User: An aspartate on one of the target's helices is ringed by binder side chains: two aromatics, a proline, an arginine and a glutamate. The target is a stress responsive protein from Bradyrhizobium, and the design is an 88-residue minibinder.

Target sequence: MFLHVVMMQFNRDADAQFHQRVQHYCARIKSECDGVAGYDFQPNLASRSDGLDHAVIGAFADSAAHDRYQVSSAHQEMKAYMASFIERLVVCDSEIQTFS

Starting binder: SKLQVYLWRRKRNGKEVVVVFVMLNGEPAPFELPAGDVEAIDDVIEEIKEEFPNISEEQLKEIKKMIEEFEKSGEGEGSNGDLPFPEW

Here is the predicted structure of the unmutated complex.
């Protein structure tokens, strides 16, 4: 399984409507991209967050599924929408065994 | 026929690879090669030809040129068009 974690810091313009719009993009990605086991936008629950208070968390069947998502219109539109809200981000991509 | 190519870098087992994402007439396929491995470029071109039987020799030469230029540039991402890079 390919795990794609994007930890993000947003500017002050990121409000409740922004969070709702991002959830809508997460639903589109799950609907339109093949091989998506999960794709969510959630708060970072850790106090040791370095100001990265939210994360996109994607789980893909393999790296090929992740790569198709990367170039998909849903992901590109999501990035275009979010671009003006993001101050910085850190990406963790890893291949993991499925949990049993 | 419409060829779209995206290039970016990834680590595998602590070693850098180049991802070659090819779309031919909207049909997508990803490929990988070890970064800086000139011999592997021809191997990836053969893999692309096997995946896309209708790809032209001119299109294969374009992809090969793009890979060679990408590795020389040291840039993190590349494409043959107006495309957002996969920053995240």
């Amino acid at each position: 399984m390919f795990l794609h974690v994007v930890m993000m810091q947003f500017n002050r313009d990121a409000d409740a409507q922004f969070h709702q719009r991002v959830q809508h993009y997460c639903a589109r990605i799950k609907s339109e991209c093949d091989g998506v086991a999960g794709y969510d936008f959630q708060p970072n629950l850790a106090s040791r967050s370095d100001g990265l208070d939210h994360a996109v968390i994607g789980a893909f069947a393999d790296s090929a599924a992740h790569d198709r998502y990367q170039v998909s219109s849903a992901h590109q539109e999501m990035k275009a929408y979010m671009a003006s809200f993001i101050e910085r981000l850190v990406v963790c991509d890893s291949e993991i065994q499925t949990f049993s | 026929s419409k060829l779209q190519v995206y290039l970016w870098r990834r680590k595998r087992n602590g070693k850098e690879v180049v991802v070659v994402f090819v779309m031919l007439n909207g049909e997508p396929a990803p490929f990988e090669l070890p970064a800086g491995d000139v011999e592997a470029i021809d191997d990836v071109i053969e893999e692309i030809k096997e995946e896309f039987p209708n790809i032209s020799e001119e299109q294969l030469k374009e992809i090969k040129k793009m890979i060679e230029e990408f590795e020389k540039s040291g840039e993190g991402e590349g494409s043959n068009g107006d495309l957002p890079f996969p920053e995240w």

How do they fit together?

Model: Nothing here is measured in a lab: every structure and outcome is a computed prediction. That aspartate is the target's D67. Its helix lies against the binder's strands, which present Y6, W8, R10, R12, F21, P30 and E32. The binder's tail loop reaches the neighbouring target helix and ends with W88 among mostly hydrophobic side chains.

User: What does P86V do in that tail?

Model: The binder's P86 only grazes target Q70 and K79. The mutation is predicted to be helpful, and this mutant becomes the current lead. V86 makes a backbone hydrogen bond to K79, perhaps because removing the proline ring lets the loop adjust. Binder F85 also gains contact with target V71, while W88 loses its packing and backbone hydrogen bond with target H75.

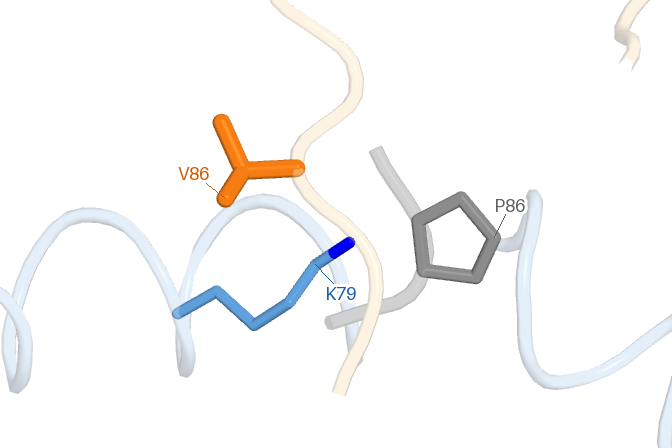
P86V beside target K79, with the old binder laid onto the new pose; the old side chain is gray, the new one orange and target residues blue. Only one of the repeated predictions is pictured each time, with dashes for its possible hydrogen bonds; some don't hold up in repeat predictions, and the text doesn't count them.

User: What about K15R together with G76K?

Model: Neither K15, on the binder's second strand, nor G76, in a loop, keeps contact with the target. Predicted affinity rises, and both mutations are carried forward. The new residues make no lasting contact either, so the interface doesn't explain the gain, and neither can be credited alone.

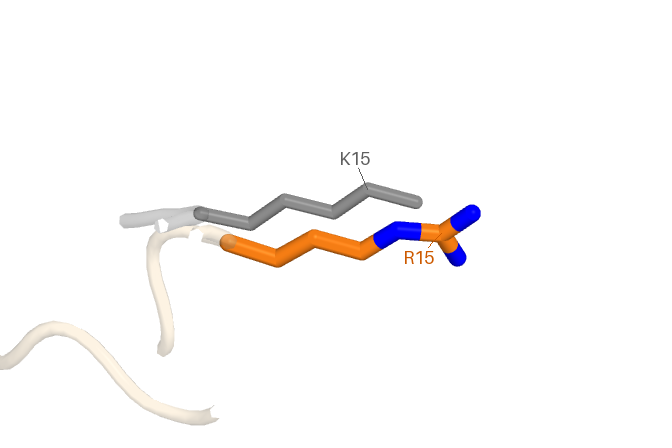
K15R, with no target residue near enough to draw.

User: How does F21Y fare?

Model: F21, on the binder's second strand, rests against target D67, R68 and V71. This mutant ranks far lower than the current lead and is dropped. It has no reliably predicted pose, so any reason is an inference, but the added hydroxyl may be hard to accommodate against the helix.

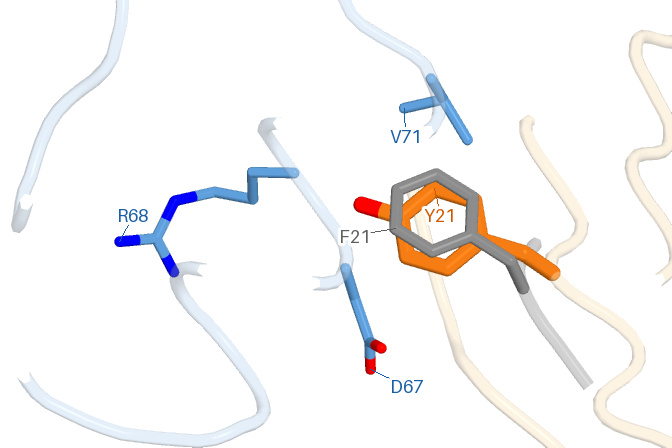
F21Y with target D67, R68 and V71.

User: And W8F?

Model: The binder's W8, on the first strand, covers target D67, Q70 and V71. Phenylalanine is predicted to impair binding severely, so tryptophan stays. The mutant's placement on the target is uncertain. A smaller ring probably cannot span the surface that the indole covers.

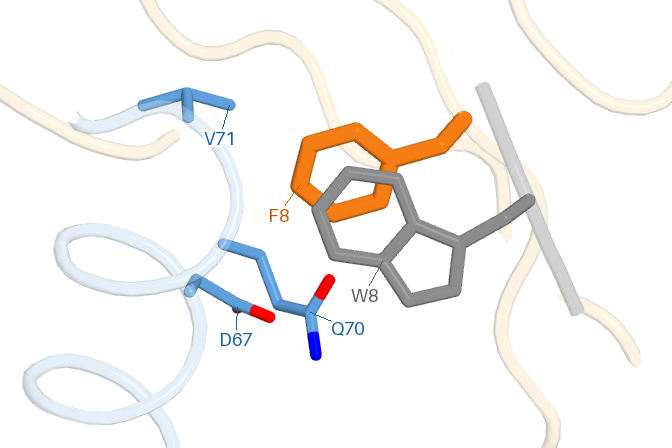
W8F with target D67, Q70 and V71.

User: What happens with K49R?

Model: K49 sits in the binder's first helix and has no stable contact with the target. The mutation is predicted to be harmless, ranking about level with the current lead, and is not kept. Arginine makes no stable contact either, and it preserves the charge, which may be why so little changes.

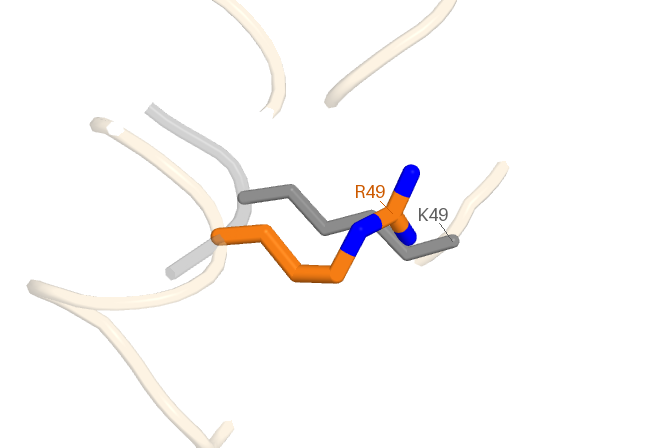
K49R, with no target residue close enough to show.

User: What does W88N do at the tip of the tail?

Model: The binder's W88 nestles among target V6, M8, V56, H75, M78, K79, M82 and L89, with backbone hydrogen bonds to H4 and Q70 in the current lead. Predicted affinity falls steeply, and W88 is retained. No trustworthy pose emerges. Asparagine is small and polar, so it presumably leaves this largely greasy pocket unfilled.

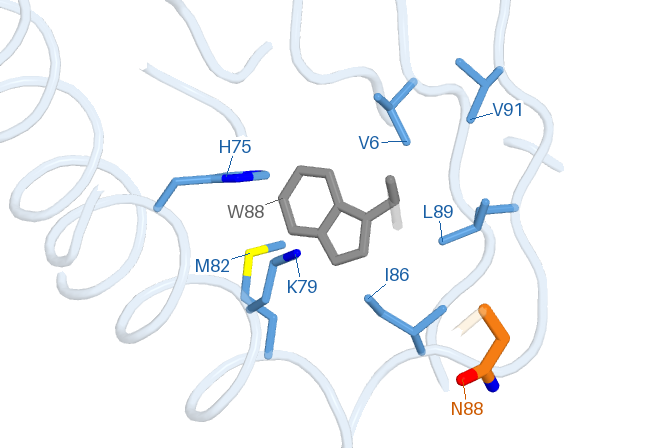
W88N laid onto the earlier design's pose, with target V6, H75, K79, M82, I86, L89 and V91.

User: How about V86E?

Model: V86, in the binder's tail, has the backbone hydrogen bond to target K79. Glutamate is expected to hurt badly, and valine stays. The hydrogen bond survives, so the contacts don't account for the drop. A nearby lysine evidently does not guarantee a salt bridge, since none appears in the model.

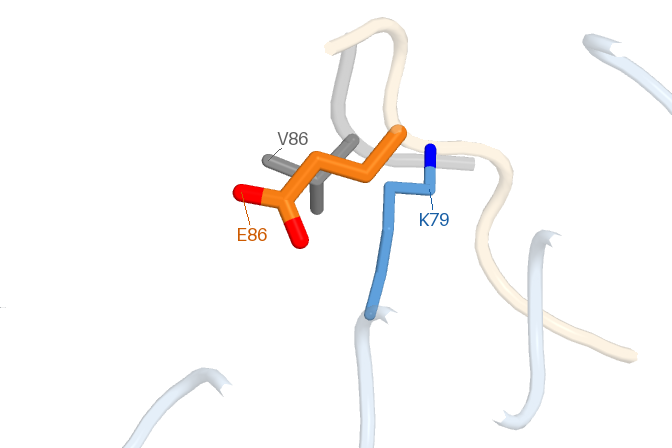
V86E with target K79.

User: What is predicted for F21H?

Model: The binder's F21 still lies on target D67, R68 and V71. Histidine is predicted to be very harmful and is not adopted. The complex cannot be modelled with confidence. Histidine and tyrosine both bring polar atoms to the side chain, which suggests that this spot prefers a plain hydrocarbon ring against the valine and the carbon stretches of the charged residues.

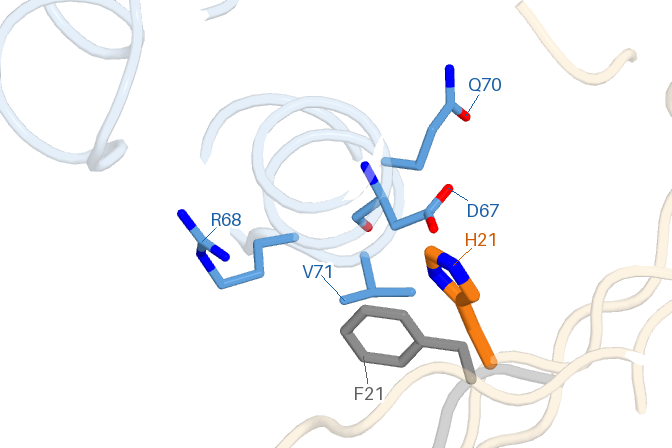
F21H with target D67, R68, Q70 and V71.

User: And P28E?

Model: P28, on the binder's third strand, leans on target R68. The mutation is predicted to improve binding, and the mutant becomes the current lead. E28 only brushes R68, with no salt bridge. Longer-range attraction to the arginine could contribute, as could relieving a strand of a proline, but the contacts establish neither.

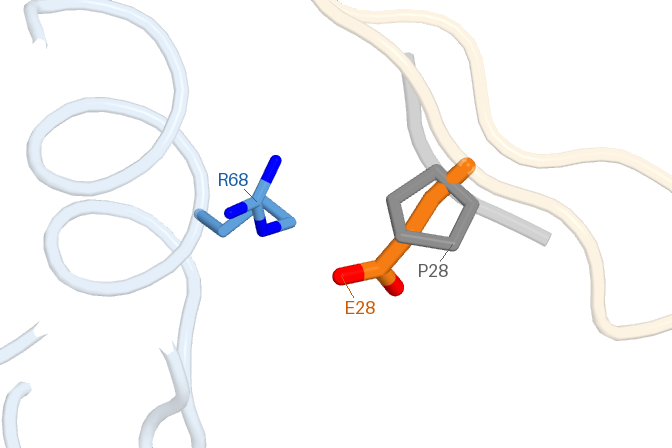
P28E with target R68.

User: What does F21Y do now that E28 is present?

Model: Binder F21 has the same target partners: D67, R68 and V71. The mutant ranks lower than the current lead, so phenylalanine remains. This time there is a pose to inspect: Y21 keeps all three partners, and binder R10 gains a hydrogen bond to target H66. Those contacts don't explain the loss, though a cost for partly burying the hydroxyl would fit the earlier results.

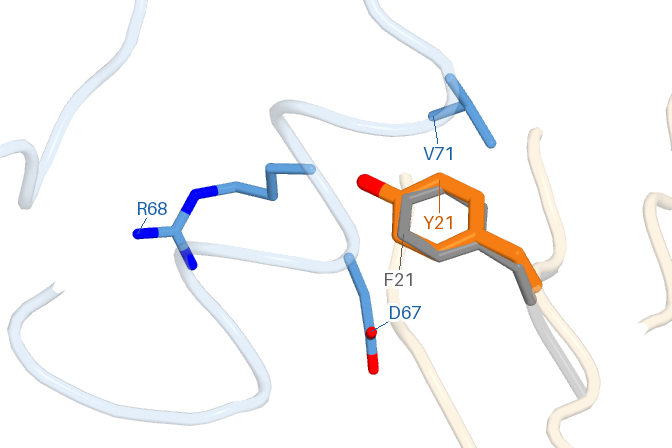
F21Y beside target D67, R68 and V71.

User: What about E32D?

Model: E32, on the binder's third strand, places its negative charge close to that of target D67. Predicted affinity falls sharply, and E32 is kept. D32 has no persistent target contact, while binder F85 gains packing against target V71. Separating like charges might look favorable, so the result is unexplained by the contacts. One possibility is that aspartate, generally a poorer strand former, unsettles the sheet.

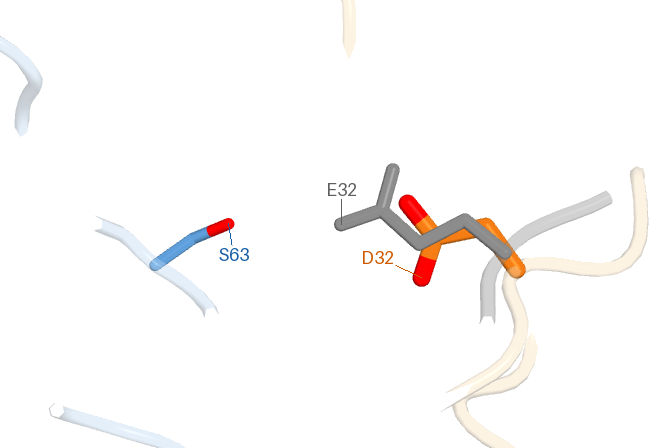
E32D with target S63.

User: How does E28F compare?

Model: The binder's E28 makes only glancing contact with target R68. Phenylalanine is expected to hurt greatly, leaving the current lead unchanged. The prediction settles on no dependable arrangement. Losing the negative charge near the arginine may matter, as may adding a bulky hydrophobic group.

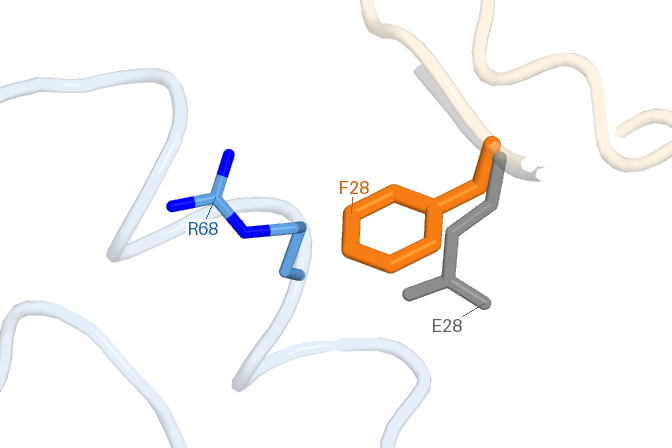
E28F laid onto the earlier design's pose, with target R68.

User: And K61E?

Model: K61 is in the binder's second helix, without a lasting target contact. This mutant ranks higher and becomes the current lead. E61 doesn't engage the target either, but the tail's contacts shift. Binder F85 meets target V71, binder E87 meets target Q70 and approaches the like-charged D93, and W88 loses its backbone hydrogen bond to target H4. The benefit is presumably indirect, and its cause is unclear.

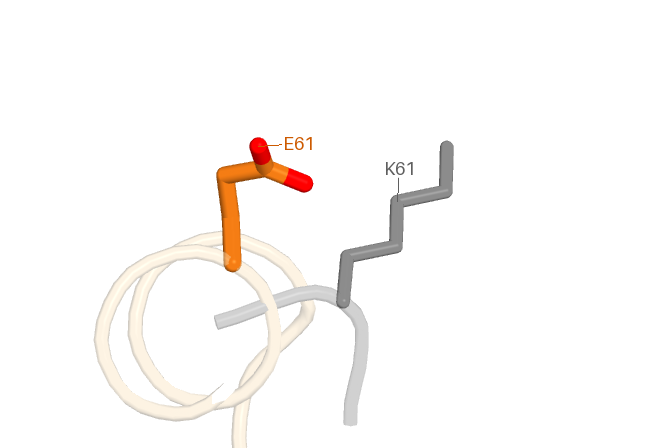
K61E, with no target residue within drawing range.

User: What does P30R do?

Model: P30, on the binder's third strand, sits against target A64 and D67. Arginine is predicted to impair binding heavily, so proline stays. No credible pose is found. Although arginine could in principle pair with D67, this close approach to the helix may have room only for a compact residue.

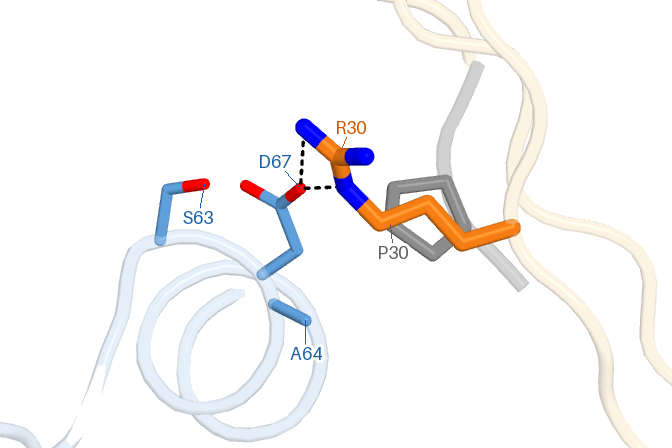
P30R with target S63, A64 and D67.

User: What happens with E28L?

Model: In the current lead, binder E28 now rests against target R68. Leucine is predicted to be strongly harmful and is discarded. Its binding geometry is unresolved. Leucine is smaller than phenylalanine, so the loss of charge or polarity looks a likelier shared cause than aromatic bulk.

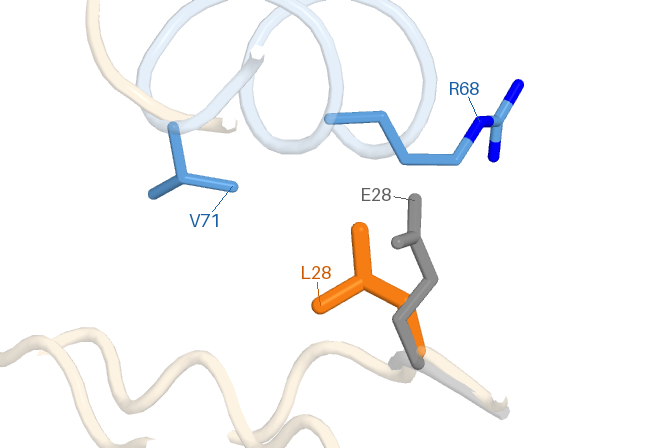
E28L laid onto the earlier design's pose, with target R68 and V71.

User: And E28Y?

Model: The starting point is again binder E28 against target R68. The tyrosine mutant ranks far lower, and glutamate stays. Y28 still lies against R68, as the original proline does, so touching the arginine seems insufficient. Glutamate is the only acidic residue tried here and is favored over all the others, which points toward charge complementarity.

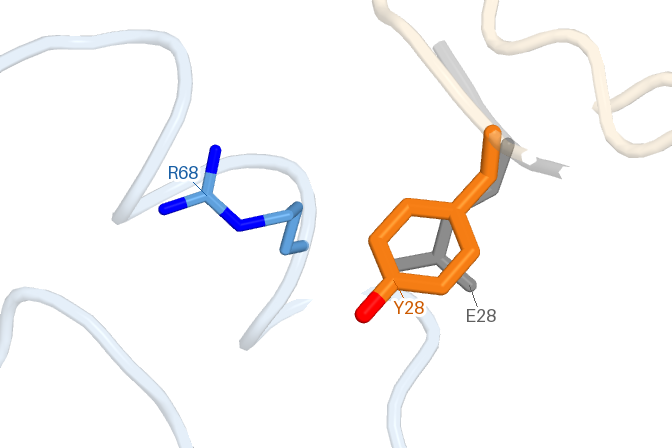
E28Y with target R68.

User: How does R10Q fare?

Model: R10, on the binder's first strand, forms a salt bridge with target D67. Predicted affinity falls a long way, so R10 is retained. Q10 instead hydrogen bonds to target D93, and binder R12 switches its salt bridge from target E95 to D67. Binder E28 and P30 lose their packing against target R68 and A64, respectively. R10 thus appears to pair with D67 while leaving R12 free for E95.

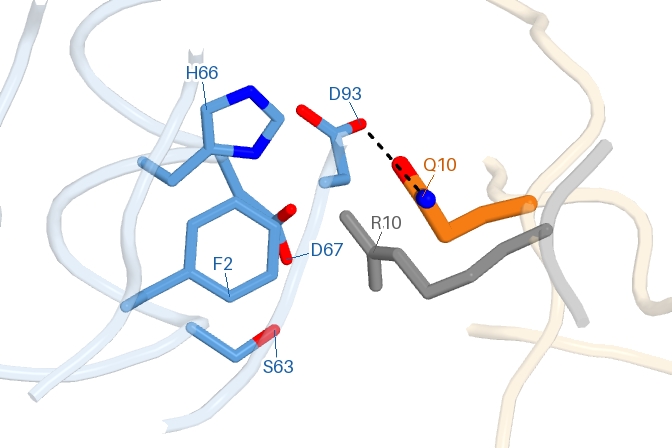
R10Q with target F2, S63, H66, D67 and D93.

User: What about F85S?

Model: F85, in the binder's tail, lies across target Q70 and V71. Serine is expected to hurt substantially, and the current lead stands. S85 makes a backbone hydrogen bond to target K79, but the ring's packing is gone. Binder E87 no longer meets target Q70 or sits near D93, and W88 loses its backbone hydrogen bond to Q70. The ring probably helps seat the whole tail.

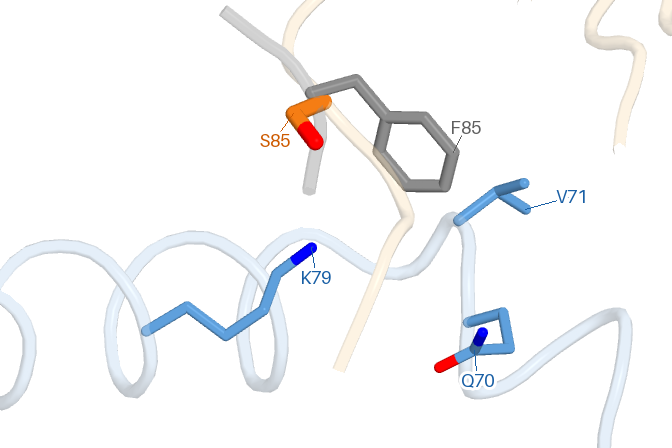
F85S with target Q70, V71 and K79.

User: Which design comes out best overall?

Model: The one carrying P86V, K15R, G76K, P28E and K61E. It ranks far higher than the starting binder, and its interface is predicted with confidence.

Final binder: SKLQVYLWRRKRNGREVVVVFVMLNGEEAPFELPAGDVEAIDDVIEEIKEEFPNISEEQLEEIKKMIEEFEKSGEKEGSNGDLPFVEW

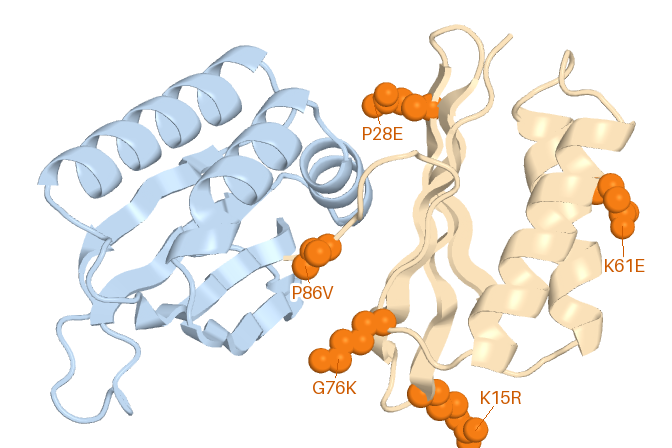
The whole final complex, with the target pale blue, the binder pale orange and side chains that differ from the start as orange spheres.

User: So what does this target want from a binder?

Model: The predictions favor aromatic packing in two places. The target pocket lined by V6, M8, M78, M82 and L89 takes a large hydrophobic side chain, the binder's W88. The target helix from D67 to V71 takes tryptophan at binder position 8 and phenylalanines at 21 and 85, with compact P30 beside target A64. Binder Y6 also meets target V71 and Q76, though no mutant tests it.

Around those rings, the predictions favor complementary charges: binder R10 for target D67, glutamate at 28 near target R68, and the untested R12 for target E95. They also prefer valine at binder position 86, and glutamate over aspartate at 32 despite the acidic neighbour. K61E and the K15R and G76K pair are predicted to help without steady target contacts.

The binder changes they disfavor are smaller side chains at 8, 85 or 88, polar rings at 21, hydrophobic or aromatic replacements at 28, arginine at 30, glutamate at 86, and loss of the positive charge at 10.